# A nanobody against a bacterial DUF1330 protein

We started with a 113-residue nanobody whose CDR loops, helped by its framework, sat against a helical face and neighbouring loop of a bacterial DUF1330 domain-containing protein. Every structure and binding outcome here came from computer prediction, and none from an assay.

Target sequence: MSAYVIADITVNDLERYEDYKKLAPPAIAAYGGKYVARGGKAEKLEGNWEPGRVIILEFESVEKAKQFIDSPEYREARALRHKTATSKIIVVEGL

Starting nanobody: DVQLQASGGGSVQAGGSLRLSCVASQNILGDNTMGWYRQVPGSQRERVALINLYSTQYAGSVEGRFTISRDNAKNSIYLQMNNLKPEDSAVYYCRASVDRYYWGQGTQVTVSS

Predicted starting complex, target first:
């Protein structure tokens, strides 16, 4: 059963965040994650949500997604994301 | 690889204006961040302005005087530099952040008193 990590990121330090964007993909791939959306233009269809940079990742399971986000491989990238951005991240079980 | 060509540099008197252009060899303007850095001899390149799909960021020393913009159809970014000061004199470099960082050739800006 697939799982989707959905992130809405407000980037506070654009310059340093670019370094994060280069560190994240190998860590995601190490846990079988794949980008479904990566910072594409987000357009509001309804409601009061003003999205920032939107990321959607696909993993083979919720467990893999949780292993990724807490992994040694992601640790450096995660720290840099915390220093440069404010994030809202959830994982959603797929069909 | 991405190739970037910067242009628009030149000499002006203090208080004048210049507009820099940077053209990318391919469409990279989606999630990627582009921008301008500048360097005087003996110093590190310093950030001047950055732009992506949703935001811009300026160095404090240029805010209110410089405006970065992008034209997706032309794969280009621009830097409008108004009220130029002698301390703005530098080589200006365009940079694109894609899979890695790509730099253009510099264009010289010289502001005289």

Numbering ran sequentially along each chain, without an antibody scheme. On the target's helical face, Leu14 met CDR2, Glu15 met binder Tyr37 and Arg47, and Glu18 met binder Thr33, Ser97 and Tyr101. Binder Asp31 reached the target's basic Lys21 and Arg53. Each trial mutated the binder, building on the best design so far.

## Trial 1: p.Tyr54Phe/p.Tyr101Phe

In CDR2, Tyr54 grazed target Gly39 and Gly52. In CDR3, Tyr101 lay against target Glu18 and Lys22 and hydrogen-bonded to Asp19. For the complex, this variant was predicted to be strongly affinity-reducing, and it was dropped. The model could not place it reliably, so we could only suspect that one or both lost hydroxyls mattered.

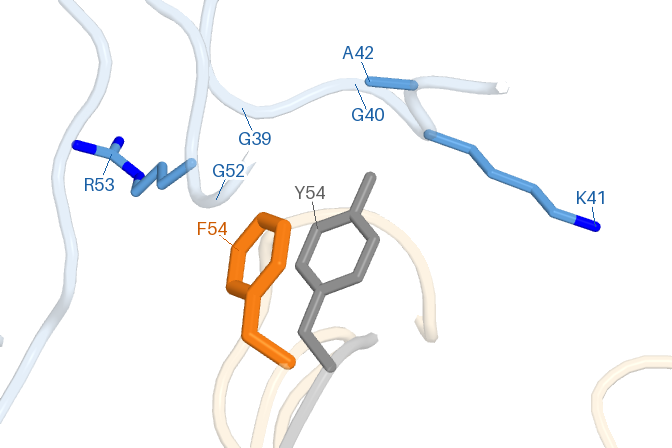
Position 54 in p.Tyr54Phe (old side chain gray, new orange), with target residues including Gly39, Gly52 and Arg53 in blue. Here and below, any dashes link polar atoms that lie close in one sampled model; the text follows the consensus of the predictions, so the two can differ.

## Trial 2: p.Leu53Asn

Leu53, in CDR2, rested on target Lys41. With p.Leu53Asn, predicted binding came out stronger, making this the best design so far. Asn53 hydrogen-bonded to the target's Gly39 backbone and lay against Gly40 and Lys41. Binder Asp31 also gained a salt bridge to target Arg38, and Tyr54 a hydrogen bond to target Lys21. An amide plausibly suited this loop's accessible backbone, at least in this background.

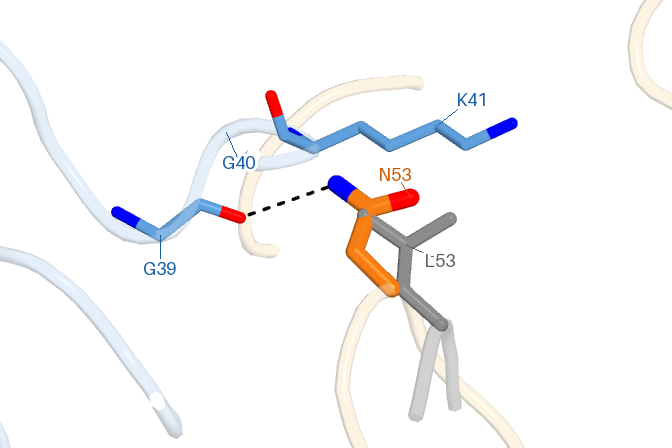
p.Leu53Asn beside target Gly39, Gly40 and Lys41.

## Trial 3: p.Gln57Glu

CDR2's Gln57 touched target Leu14 and hydrogen-bonded to the Glu15 backbone. Compared with the best design so far, the mutation produced equivalent predicted binding and was not kept. Glu57 bonded to the backbone of target Leu14 and Glu15 but approached the like-charged Asp13, so attraction and repulsion may have cancelled.

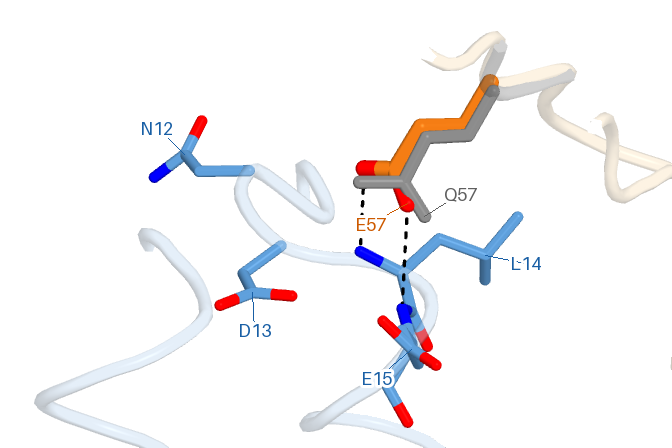
p.Gln57Glu with target Asn12, Asp13, Leu14 and Glu15.

## Trial 4: p.Gly30Thr/p.Asp99Asn

Gly30 in CDR1 brushed target Gly39, and Asp99 in CDR3 brushed target Lys22. The pair was a strongly affinity-reducing change in the model, and we left it behind. Both replacements stayed peripheral, while binder Tyr54 and Gln57 lost hydrogen bonds. The contacts hardly explained so large a drop; lost glycine flexibility or lost charge near Lys22 might have contributed.

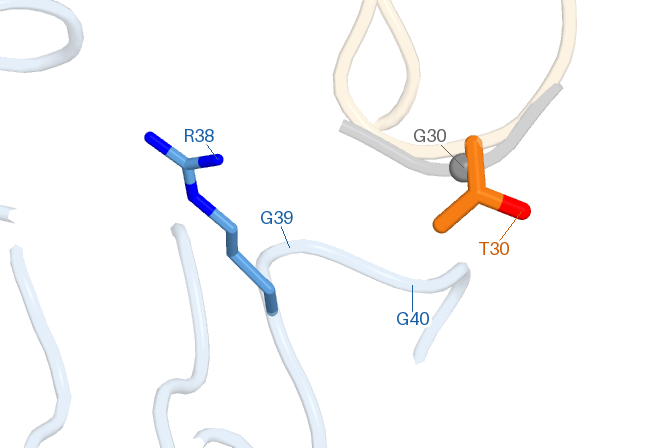
p.Gly30Thr beside target Arg38, Gly39 and Gly40.

## Trial 5: p.Ser97Ala/p.Tyr101Phe

Ser97, in CDR3, hydrogen-bonded to target Glu18 and Lys22, while Tyr101 touched both and bonded to Asp19. With these mutations, computed binding came out far weaker, and neither was retained. Ala97 scarcely reached Glu18, and Phe101 kept only its contact with Lys22. CDR3 had apparently loosened its hold on the helix, though we could not divide the blame.

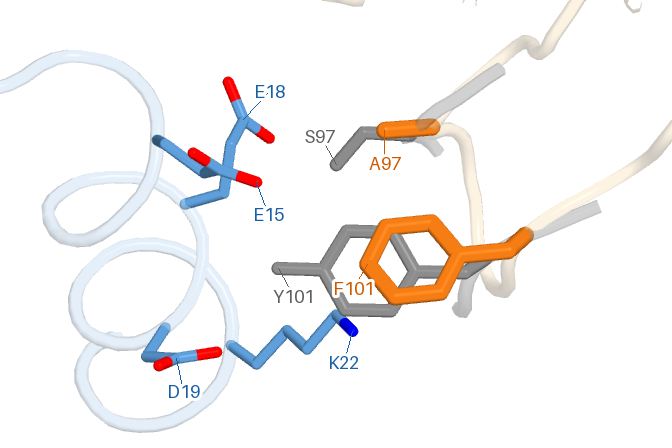
p.Ser97Ala/p.Tyr101Phe with target Glu15, Glu18, Asp19 and Lys22.

## Trial 6: p.Tyr54Phe/p.Tyr101Phe

This pair returned on the Asn53 background. Tyr54 now lay against target Val11, Gly52 and Arg53 and hydrogen-bonded to Lys21; Tyr101 still bonded to target Asp19. The mutations produced far looser predicted binding and were discarded. Again no trustworthy placement emerged. Phenylalanine could supply neither side-chain hydrogen bond, which offered a likely explanation.

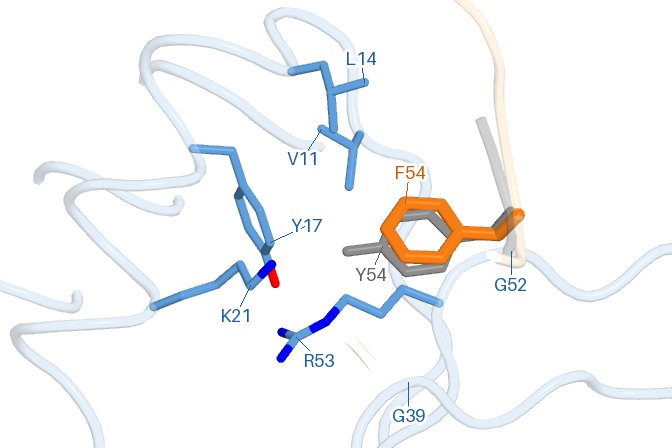
p.Tyr54Phe among target residues including Val11, Lys21, Gly52 and Arg53.

## Trial 7: p.Asp31Ser/p.Tyr54Ile

Asp31, in CDR1, formed salt bridges with target Lys21, Arg38 and Arg53, beside Tyr54's bond to Lys21. This variant was predicted to reduce affinity and was set aside. Ser31 found hydrogen bonds to target Gly39 and Arg53, but Ile54 only skimmed Thr10 and Gly52, and binder Asn53 lost its packing. The new bonds probably could not replace the missing charge and ring together.

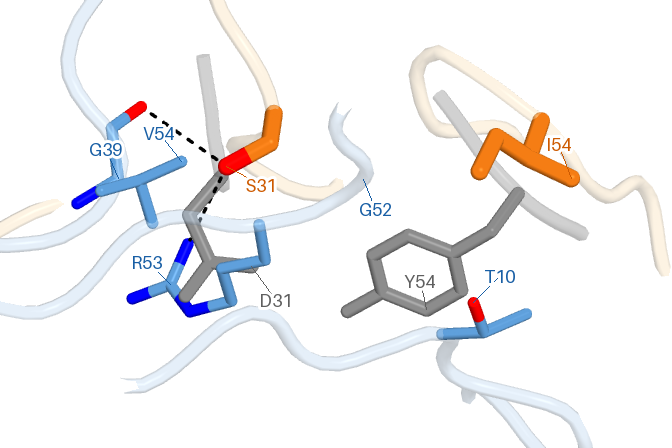
p.Asp31Ser/p.Tyr54Ile, with the old binder overlaid on the new pose, near target Thr10, Gly39, Gly52 and Arg53.

## Trial 8: p.Leu29Asp/p.Ser97Phe

Leu29 in CDR1 had no lasting target contact, whereas Ser97 bonded to target Glu18 and Lys22. With this pair, modelled binding came out stronger, and both mutations were carried forward. Asp29 stayed off the target, while Phe97 lay across target Glu15 and Glu18. Binder Arg95 gained a salt bridge to Glu15, although Asp31 lost its bridge to target Arg38. A ring covering the glutamates' carbon chains may have outweighed serine's hydrogen bonds, but its effect was not isolated.

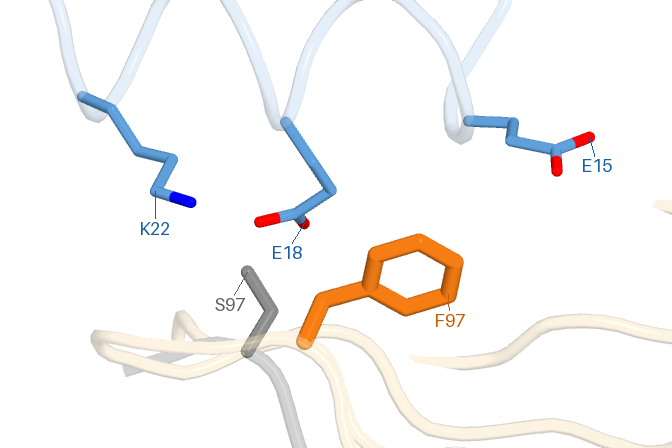
p.Ser97Phe with target Glu15, Glu18 and Lys22.

## Trial 9: p.Asn53Leu/p.Gln57Ser

Asn53 bonded to the target's Gly39 backbone. Gln57 touched target Leu14 and now bonded to the backbone of Val11 and Asn12. The pair produced equivalent predicted binding and was not adopted. Leu53 still rested on target Gly40 and Lys41, while Ser57 only grazed Leu14. Those hydrogen bonds seemed dispensable here, so asparagine's earlier advantage may have depended on context.

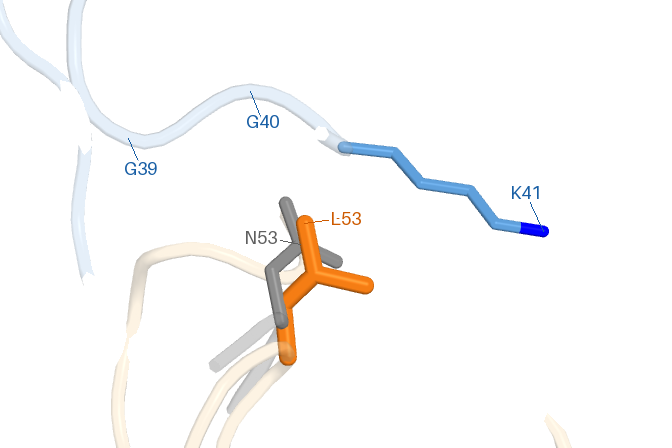
p.Asn53Leu beside target Gly39, Gly40 and Lys41.

## Trial 10: p.Leu50Thr

Leu50, in CDR2, nestled against target Leu14. The variant was affinity-reducing in the prediction, so leucine stayed. Thr50 hardly reached Leu14, and binder Thr33 and Tyr37 lost packing on target Glu18 and Glu15, respectively. A shorter, more polar side chain probably left this hydrophobic spot poorly covered.

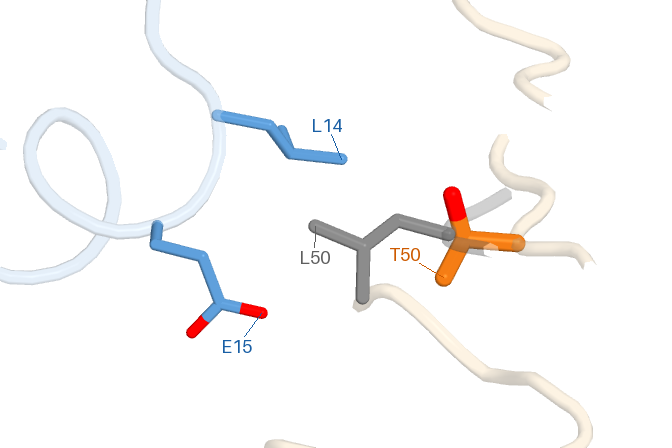
p.Leu50Thr with target Leu14 and Glu15.

## Trial 11: p.Thr56Lys/p.Val98Gly

Neither Thr56 in CDR2 nor Val98 in CDR3 touched the target consistently. With both mutated, predicted binding came out stronger, and this became the best design so far. Lys56 remained out of contact, and Gly98 merely brushed target Lys22. The contacts did not explain the gain, though altered loop flexibility or overall charge could have played a part.

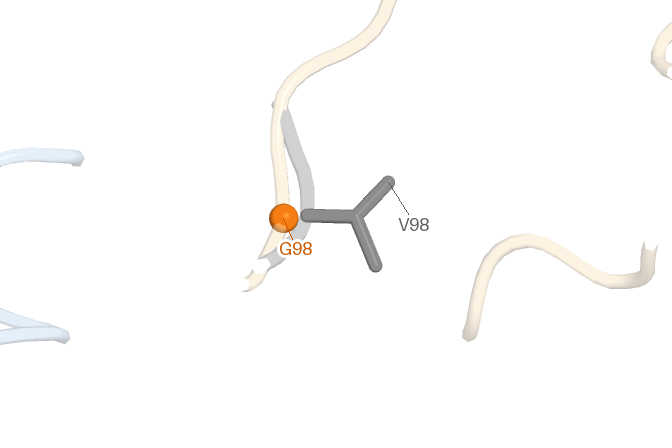
p.Val98Gly, with no target residue near enough to draw.

## Trial 12: p.Tyr54Glu/p.Asp99Gly

Tyr54 covered target Val11, Gly52 and Arg53 and bonded to Lys21, while Asp99's backbone now bonded to target Lys22. The mutations produced far looser computed binding and were rejected. Glu54 kept touching Gly52 and Arg53 but formed no salt bridge, and Gly99 lost the backbone bond. Negative charge apparently could not stand in for tyrosine, although losing Asp99 may have mattered as much.

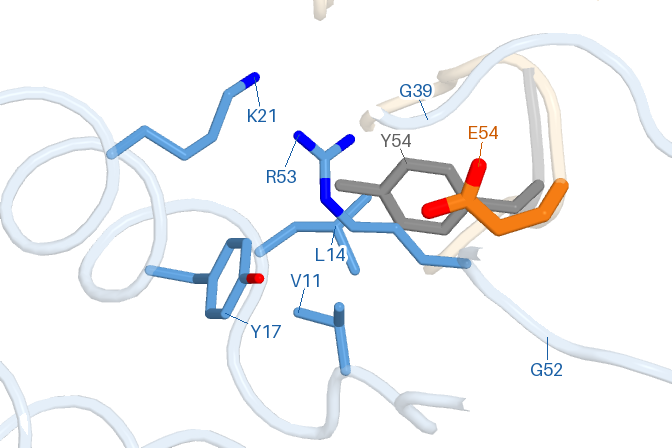
p.Tyr54Glu among target residues including Val11, Lys21, Gly52 and Arg53.

## Trial 13: p.Gln57Ser/p.Arg100Lys

Gln57 held the backbone of target Val11 and Asn12, and CDR3's Arg100 skimmed target Lys22. The variant was predicted to be affinity-neutral and went no further. Ser57 gave up those bonds but still touched target Leu14, and Lys100 stayed marginal. Again, glutamine's hydrogen bonds appeared to add little.

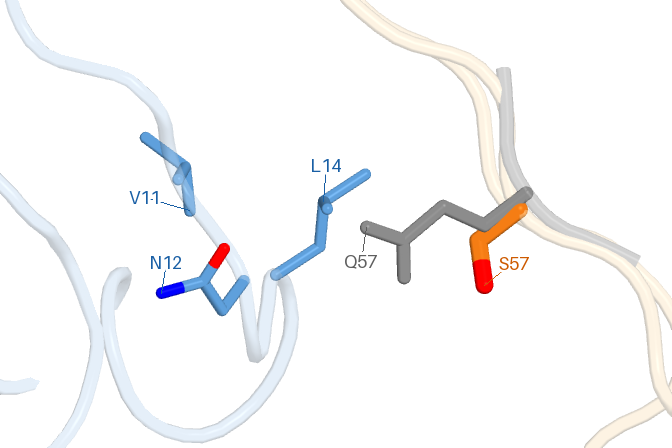
p.Gln57Ser with target Val11, Asn12 and Leu14.

## Trial 14: p.Tyr54Met/p.Tyr101Thr

Tyr54 bonded to target Lys21, and Tyr101 gripped target Glu18, Asp19 and Lys22. With this pair, predicted binding came out weaker, so both tyrosines stayed. Met54 touched only target Arg53, and Thr101 lost steady contact altogether. Neither apparently matched tyrosine's combination of surface and polar reach. The contacts did not explain why the paired phenylalanines had fared even worse.

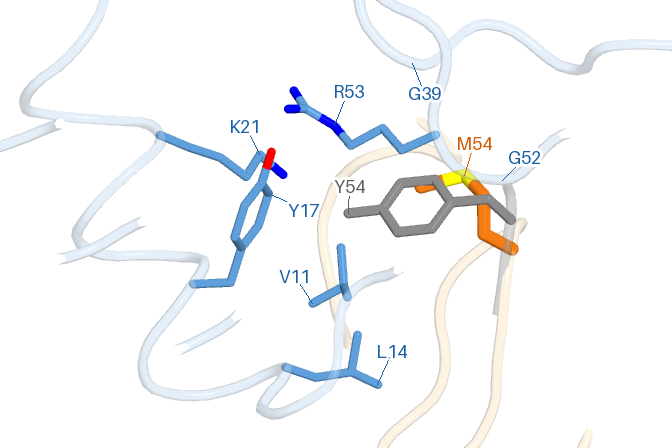
p.Tyr54Met among target residues including Val11, Lys21, Gly52 and Arg53.

## Trial 15: p.Asp31Asn

Asp31 formed salt bridges with target Lys21 and Arg53. Compared with the best design so far, this mutation produced far looser predicted binding and was not kept. Asn31 retained a backbone bond to Lys21 and hydrogen-bonded to Arg53, but the salt bridges vanished, as did binder Tyr54's bond to Lys21. Because the two side chains were nearly the same size, charge was the likely difference.

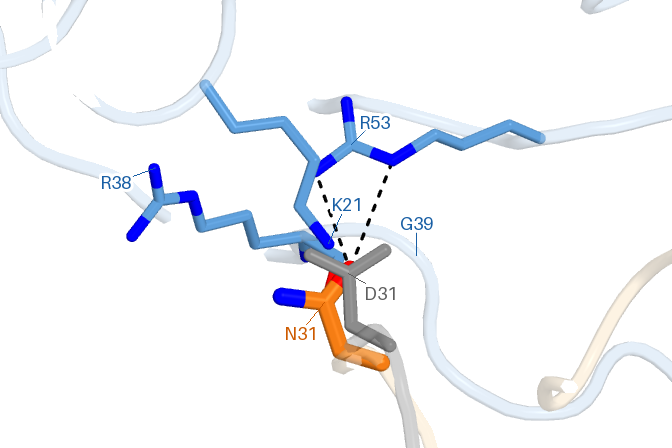
p.Asp31Asn with target Lys21, Arg38, Gly39 and Arg53.

## Trial 16: p.Ser55Lys/p.Gly98Ser

Ser55 in CDR2 touched target Leu14, and Gly98 brushed target Lys22. The pair was affinity-neutral in the model and was not retained. Lys55 kept the Leu14 contact and bonded to the target's Val11 backbone, while Ser98 remained peripheral. An extra bond at the interface's edge seemingly bought little.

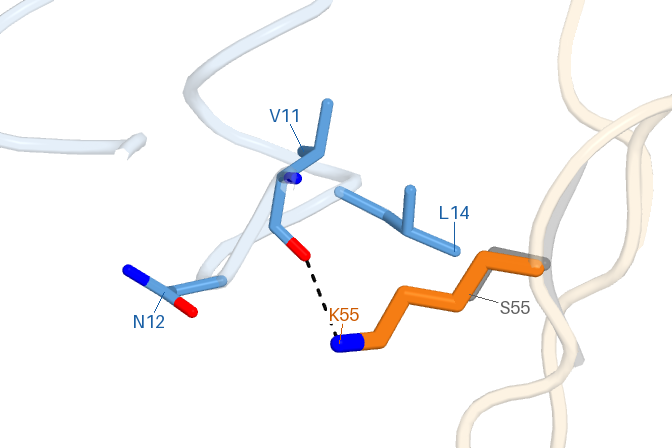
p.Ser55Lys with target Val11, Asn12 and Leu14.

## The resulting design

The overall best came from trial 11 and carried p.Leu29Asp/p.Leu53Asn/p.Thr56Lys/p.Ser97Phe/p.Val98Gly. Its predicted binding was far better than the starting design's, and its interface was modelled with confidence.

Final nanobody: DVQLQASGGGSVQAGGSLRLSCVASQNIDGDNTMGWYRQVPGSQRERVALINNYSKQYAGSVEGRFTISRDNAKNSIYLQMNNLKPEDSAVYYCRAFGDRYYWGQGTQVTVSS

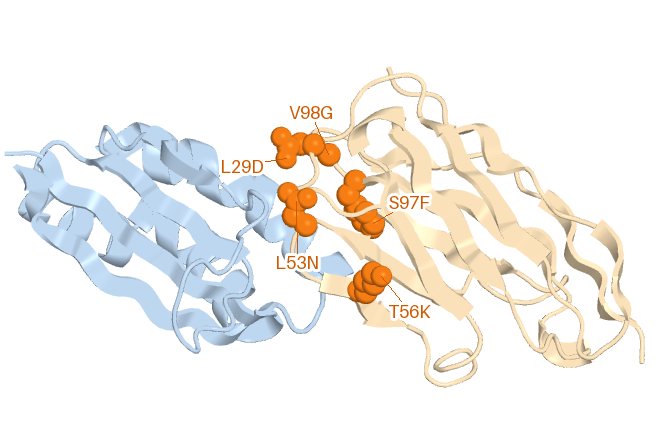
The whole final complex, with the target pale blue, the binder pale orange and side chains differing from the start as orange spheres.

## What this target wanted from a binder

The clearest preferences came from single mutations. The predictions favored a negative charge at binder position 31, facing target Lys21 and Arg53, and hydrophobic leucine at 50, against target Leu14. Asparagine at 53 suited the target's Gly39 loop, though leucine was tolerated later.

Paired mutations pointed, less directly, to tyrosine at binder 54, between target Val11, Lys21 and Arg53, and at 101, over target Glu18, Asp19 and Lys22. They also favored phenylalanine at 97, against target Glu18, and keeping aspartate at 99. Binder Tyr37 and Arg95 supplied polar and positive partners for target Glu15, and Asn32 and Thr33 bonded to target Glu18, although none of these binder residues was varied. Binder positions 55, 57 and 100 tolerated the substitutions tried.

The predictions therefore favored covering Leu14 and the helical face while matching the target's charges. They argued against neutralizing binder Asp31, shortening Leu50, or stripping the rings or hydroxyls from Tyr54 and Tyr101.